# Minibinder substitutions at the surface of a *Streptomyces* UPF0434 protein

A single lysine stands out among the leucines, isoleucines and prolines that form much of the binding site on the target, the *Streptomyces* UPF0434 protein GCM10010515_62090. The binder is an 81-residue helical minibinder. All structures and outcomes are computed, not measured, with each effect inferred by comparing predicted interfaces.

Target sequence: MNPDDPLLRILACPLDKGPLHLLAEEPGGGDALYNPRLRRRYPIVDGIPQLLPSSGEQVTEEEHEELLSRLSADGDPGAPRRGPRTPGATGA

Starting binder: GRFSIEEFIKVLKKAIKSGNKEEMAKEFEKMEEKHDEDEDDPLYVLIRAMLKALKNENTSQEVIKEQFKEFALILEALLDQ

A model of the two together, with the target as the first chain:
Amino acid sequence: MNPDDPLLRILACPLDKGPLHLLAEEPGGGDALYNPRLRRRYPIVDGIPQLLPSSGEQVTEEEHEELLSRLSADGDPGAPRRGPRTPGATGA
Amino acid sequence: GRFSIEEFIKVLKKAIKSGNKEEMAKEFEKMEEKHDEDEDDPLYVLIRAMLKALKNENTSQEVIKEQFKEFALILEALLDQ
């Protein structure tokens, strides 16, 4: 999925209806969408986000902190703020 | 023309009730034909993505129906913004 894809502006998490963030080129292959509030990751298959509740995968706290760092470094204008507001924090 | 989010939701729900992939595809083909061809319009892009999924022989009708139900719920939440 292209980071400029218009779908990113209307798609939302099926659980909380909040915004999702693109994770490009995941190490396991393909792109995904990420909900940092519930720490859930949804795969993108053939350019189609799999937004069923059963398609979501829970990430660990450690993965969550790494994903937040990646989203902030990419300069994503919708990038989430870190949930606990700890200065310089990395969740291990 | 263009579809409003409300009109899009109505077509989604109608397609879900139609029962099979071919009938769902007919509904979205009508939407595609009526919609302005604008690759920057998120609803147009969504129509195209849904048609691609419906024409994929490997995707089950049950998975597609559930996915379309979730898209309808997501779009309904967007209207409440």

Binder helix 3 lies against target P6, L7 and I10. Helix 4 covers target L11, A12, P14, L51 and L52 and reaches the lysine, target K17. Each design is compared with the parent sequence, the best one found up to that point. Residues belong to the binder unless attributed to the target.

## The facing surfaces of helices 3 and 4

The first design makes A49L in helix 3, where the alanine only grazes target I48. The substitution is predicted to stabilize the complex and enters the parent sequence. L49 rests against target I48, so the longer nonpolar side chain probably fills space that a methyl group leaves open.

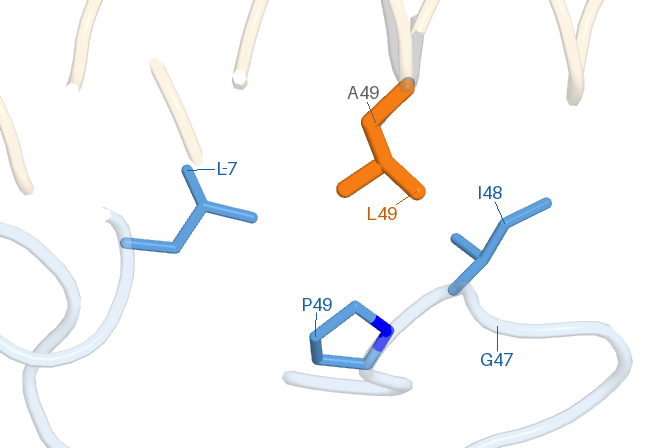
A49L beside target L7, G47, I48 and P49, with the old side chain in gray, the new one in orange and target residues in blue. Here and below, any dashes link polar atoms that lie close in one sampled model; the text counts only contacts that most of the models share.

R2P+E33H+E70V alters two residues with no stable target contact, along with E70, which lies against target P14, L51 and L52. Predicted binding is essentially unchanged, and the parent sequence stays. V70 retains the leucines but loses target P14, while L49 gains target G47 and F71 gains target L51. Gains and losses may cancel, but the individual effects cannot be separated.

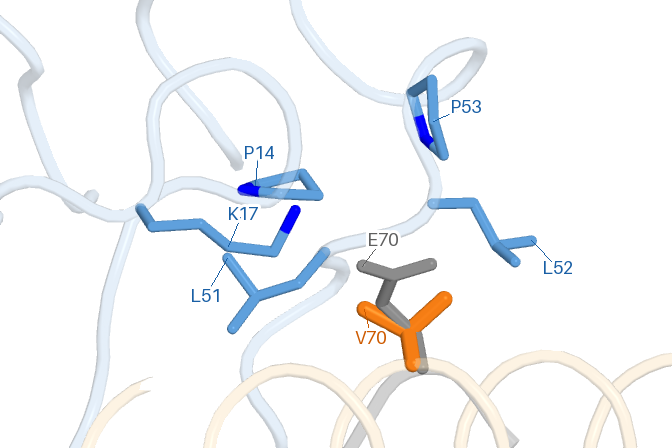
E70V with target P14, K17, L51, L52 and P53.

In V45Q+E57P+Q67H, the original valine contacts target P6 and L7, the glutamate has no lasting partner, and the glutamine hydrogen-bonds to the backbone of target P49. The combination is predicted to improve binding, and all three are carried forward. H67 hydrogen-bonds to target Q50 and lies against both it and target L52. Q45 keeps only target P6, and P57 stays clear of the target. L46 gains target I10, L49 gains target L7 and P49, and I74 loses target L11. A ring that offers both polar and nonpolar contact is a plausible contributor, although no design isolates it.

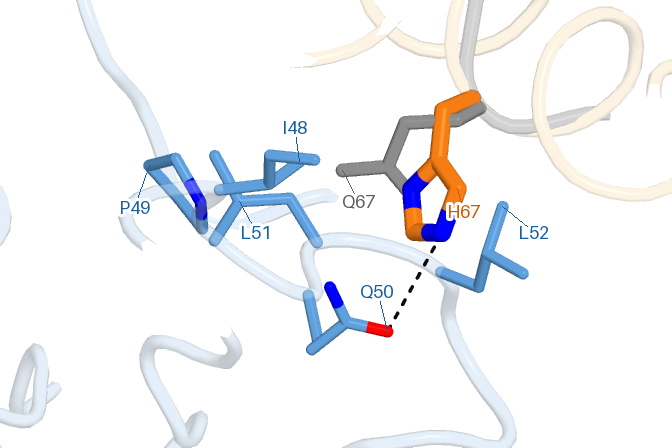
Q67H with target I48, P49, Q50, L51 and L52.

L49A returns to alanine at a position that now touches target L7, I48 and P49. It is predicted to destabilize the complex severely, so leucine stays. The variant has no reliably modelled binding arrangement. Together with A49L, this suggests that the nonpolar patch needs a side chain long enough to reach it.

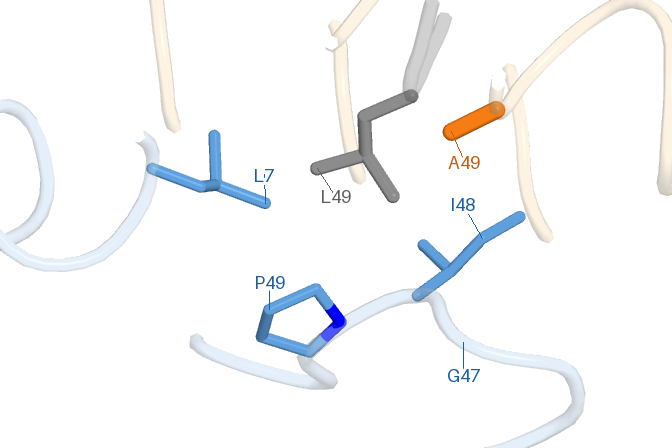
L49A with target L7, G47, I48 and P49.

## The end of helix 4 and the binder loops

L78Y replaces a leucine that sits against target I10. The predicted stability of the complex holds level, and the substitution is not adopted. Y78 keeps the same partner, and I74 regains target L11. The aromatic ring appears to serve about as well as leucine.

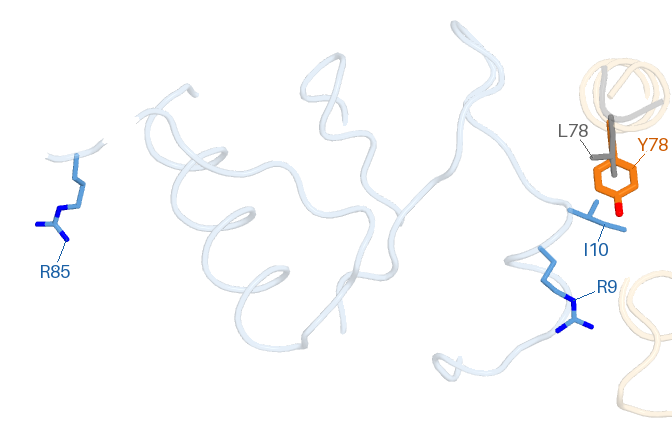
L78Y with target R9, I10 and R85.

The loop residue E39, which only brushes target P6, is shortened in E39A. The prediction shows no appreciable change in binding, leaving the parent sequence as it is. A39 is equally marginal, so the acidic group probably contributes little.

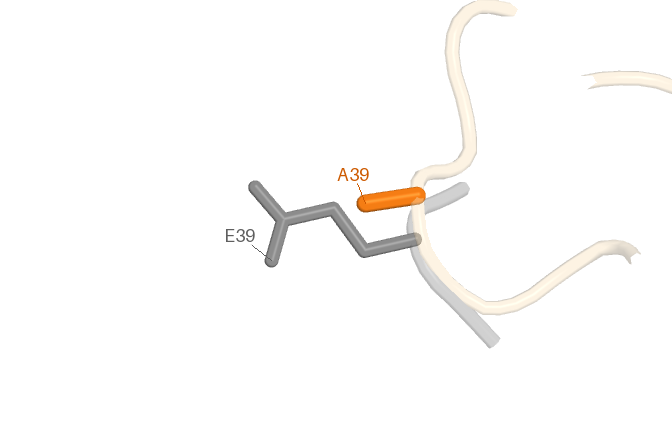
E39A, with no target residue close enough to be shown.

S18M changes a loop serine that makes no persistent contact with the target. This design is predicted to stabilize the complex and becomes the parent sequence. M18 is also out of contact, and the interface does not explain the gain.

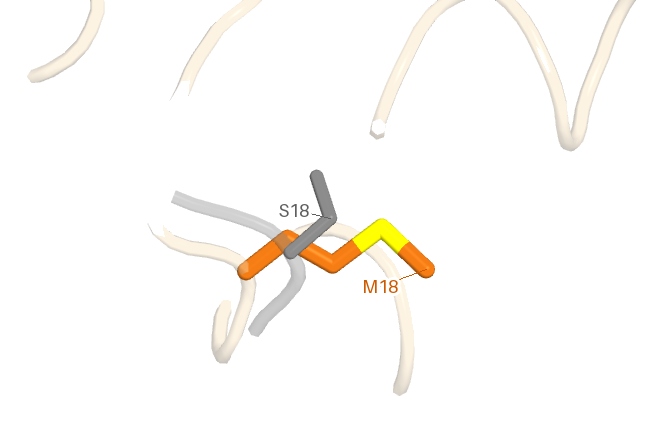
S18M, with no target residue near enough to appear.

## Helix 3 opposite target L7 and I10

L43P places proline in helix 3, at a leucine that only skims target I10. Binding is predicted to be greatly impaired, and the design is set aside. No dependable complex emerges. Proline lacks the backbone amide hydrogen and restricts local geometry, so the likely cause is distortion of the helix more than loss of so light a contact.

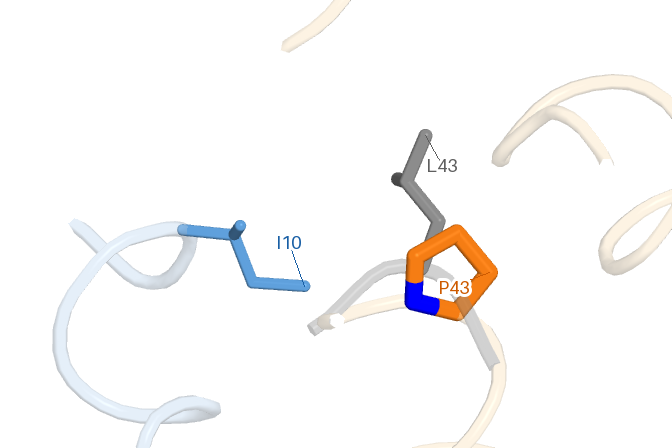
L43P with target I10.

L46E exchanges a leucine in contact with target L7 and I10 for glutamate. A large destabilization of the complex is predicted, and L46 is retained. The binder's placement becomes uncertain. Burying a carboxylate between these hydrocarbon side chains would strip away its water without supplying a polar partner.

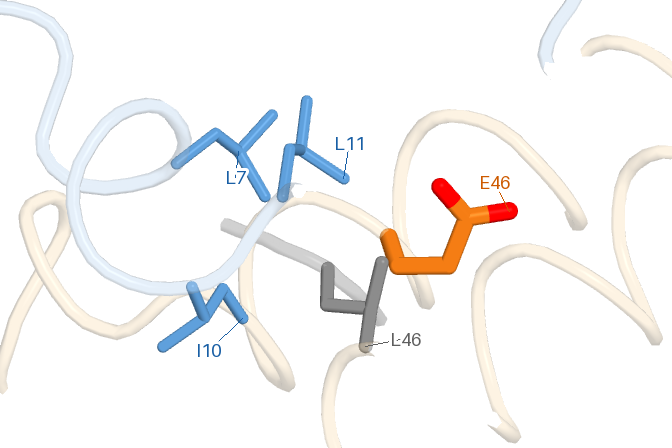
L46E, overlaid on the parent's binding arrangement, with target L7, I10 and L11.

## Helix 4 and the C-terminus

E66D+E70Q+L73V changes three residues of helix 4. E66 touches target L52, E70 contacts target P14 and L52 and forms a salt bridge with target K17, and L73 lightly meets that lysine. The set is predicted to impair binding and is dropped. D66 and V73 keep their predecessors' contacts, whereas Q70 lies against target L51 and L52 without the proline contact or the salt bridge. Loss of the charge pair is a reasonable explanation, though the other substitutions may contribute.

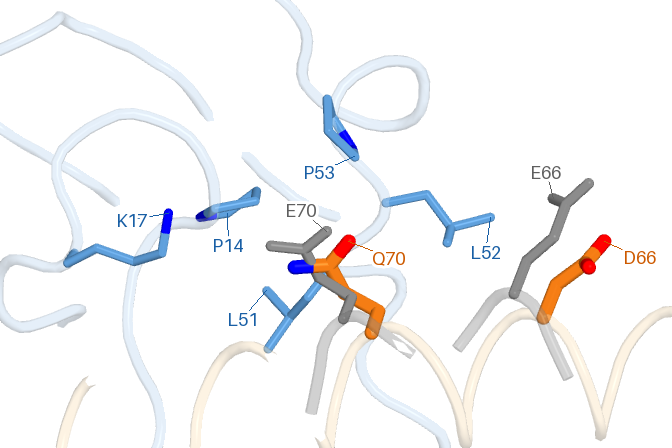
E70Q and E66D with target P14, K17, L51, L52 and P53.

I74F enlarges a side chain seated against target A12 and L51. The substitution is predicted to destabilize the complex, so isoleucine remains. F74 keeps both partners and adds target L11, but the binder shifts. T59 and H67 now engage target D46, and H67 also meets target V45. Meanwhile L49 loses target I48 and P49, and N56 loses a hydrogen bond to target D46. The ring seems too bulky to fit without displacing helix 3.

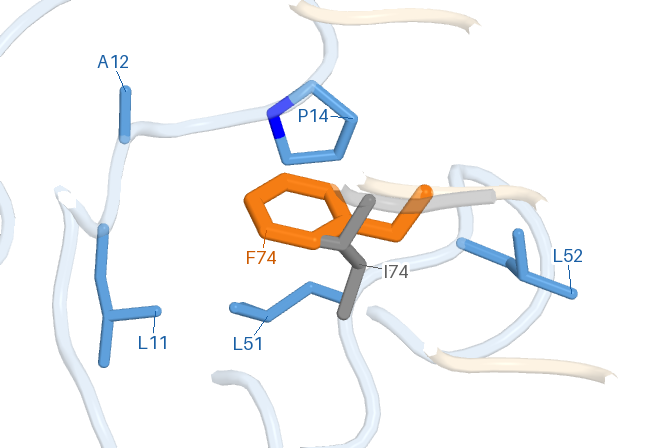
I74F, with the old binder overlaid on the new arrangement, beside target L11, A12, P14, L51 and L52.

L78Y recurs in the parent sequence that now carries M18, with the leucine still against target I10. Its predicted effect on binding is again neutral, and it is not kept. Y78 preserves the contact, E70 gains target P53, I74 gains target L11, and P42 loses target R9. Either large hydrophobic side chain appears adequate here.

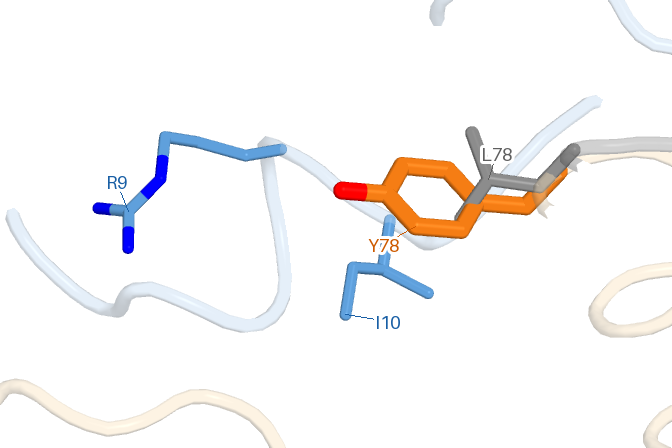
L78Y with target R9 and I10.

Q81H alters the terminal residue, which has no regular partner on the target. Impaired binding is predicted, and glutamine stays. H81 finds no partner either, but P42 loses target R9 and E70 loses target P14. How the terminus would cause these changes is unclear.

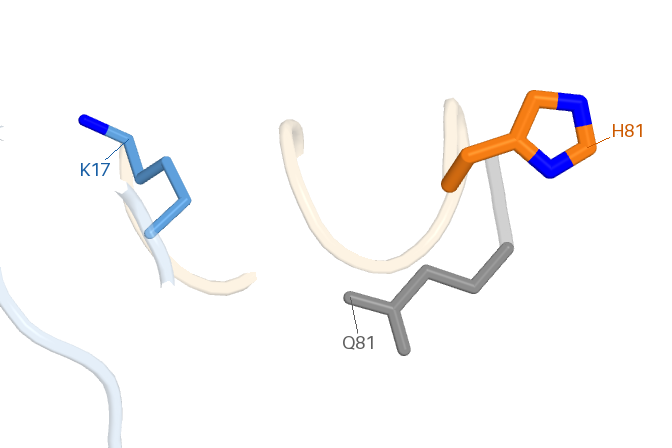
Q81H with target K17.

## The loop before helix 3

D40H replaces an aspartate whose backbone hydrogen-bonds to target R9. The complex is predicted to be about as stable as before, and the parent sequence stands. H40 makes the same bond, as expected for an interaction that uses the main chain.

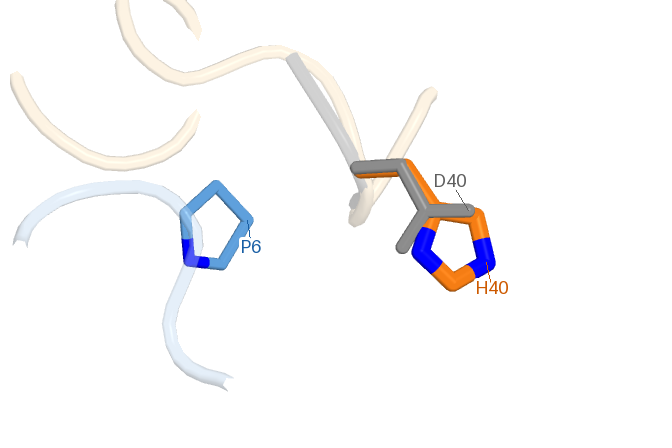
D40H with target P6.

At the adjacent position, D41W introduces tryptophan in place of an aspartate in slight contact with target P6. The design is predicted to impair binding sharply and is discarded. It yields no trustworthy bound structure. The indole may crowd the target, or the aspartate may be needed to cap the start of helix 3.

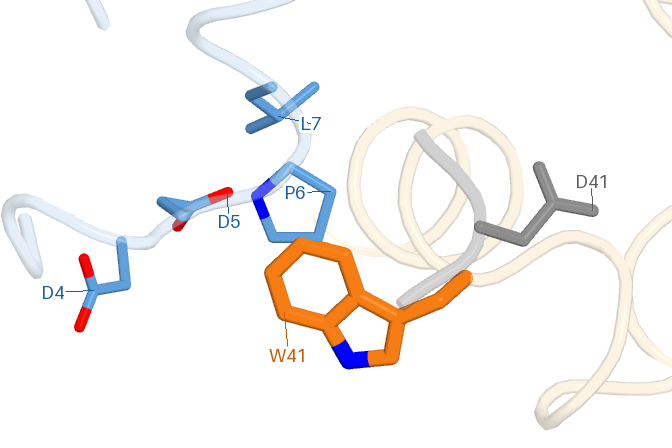
D41W, overlaid on the parent's binding arrangement, with target D4, D5, P6 and L7.

## Positions facing the target loops

K52E reverses the charge of a helix 3 residue that lightly touches target D46 and G47. This is predicted to destabilize the complex strongly, and lysine is kept. The variant cannot be placed on the target with confidence. Repulsion from target D46 is a likely cause, since charges act even without close contact.

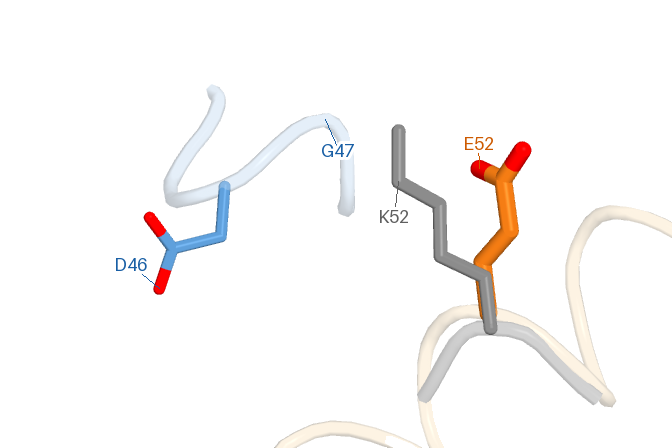
K52E, overlaid on the parent's binding arrangement, with target D46 and G47.

E70V, now made alone, removes the glutamate that contacts target P14 and L52 and pairs with target K17. It is predicted to impair binding and is not carried forward. Like Q70, V70 touches target L51 and L52 but gives up the proline and the salt bridge. The earlier neutral design containing E70V had additional substitutions and a parent without that salt bridge, so the value of the glutamate probably depends on its surroundings.

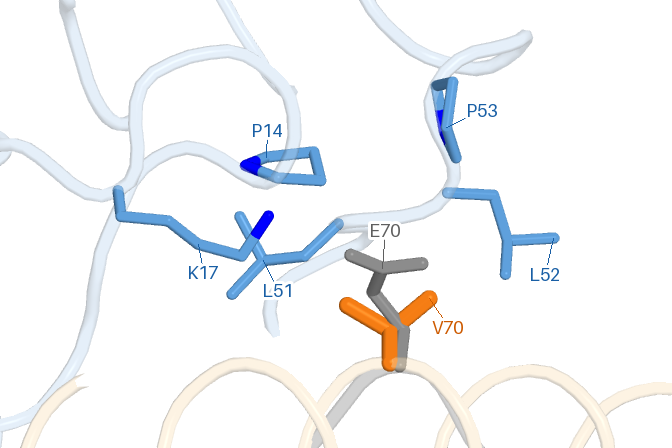
E70V with target P14, K17, L51, L52 and P53.

A53I enlarges a helix 3 alanine that already contacts target I48. The substitution is predicted to stabilize the complex and joins the parent sequence. I53 keeps that partner, K52 settles against target G47 and I48, and N56 also reaches target I48, while E70 loses target P14. The branched side chain probably helps enclose the target isoleucine more fully.

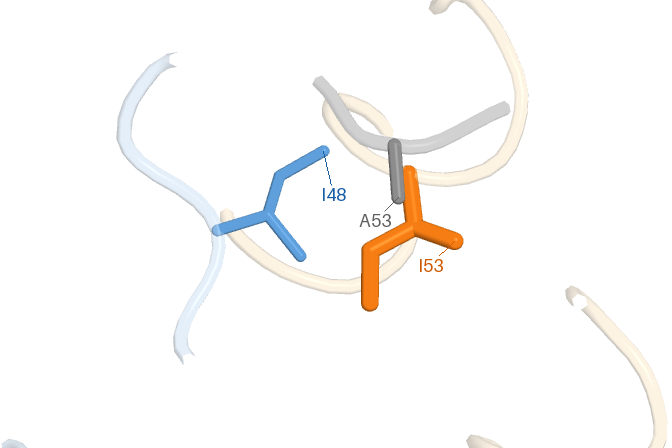
A53I with target I48.

## The complete interface

The best design is S18M+V45Q+A49L+A53I+E57P+Q67H. It is predicted to improve binding greatly over the starting binder, and its interface is modelled with confidence.

Final binder: GRFSIEEFIKVLKKAIKMGNKEEMAKEFEKMEEKHDEDEDDPLYQLIRLMLKILKNPNTSQEVIKEHFKEFALILEALLDQ

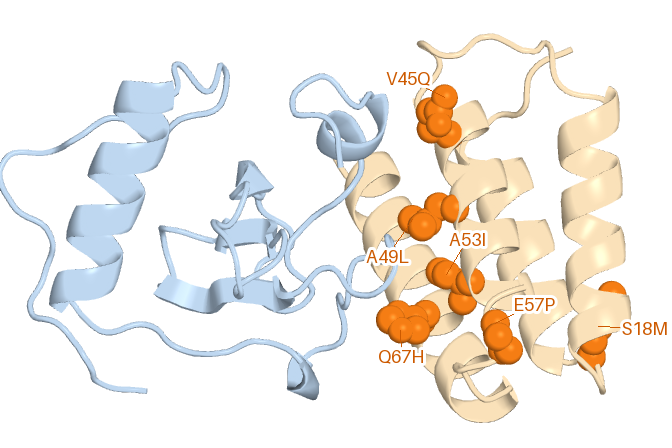
The final complex, with the target in pale blue, the binder in pale orange and side chains that differ from the start as orange spheres.

The predictions favor a nonpolar face on helix 3, with leucine at 46 against target L7, leucine at 49 against target L7 and P49, and isoleucine at 53 against target I48. On helix 4, they prefer isoleucine to phenylalanine at 74, beside target A12, and accept leucine or tyrosine at 78, against target I10. P42 and F71 add nonpolar contacts but are never varied.

Among polar positions, the predictions favor lysine over glutamate at 52, near target D46. They also favor glutamate at 70, near target K17, although the salt bridge is not a feature of the final model. Histidine at 67 appears to suit target Q50 and L52, but is supported only in combination with Q45 and P57. The most strongly disfavored changes are a short side chain at 49, negative charge at 46 or 52, proline at 43 and tryptophan at 41.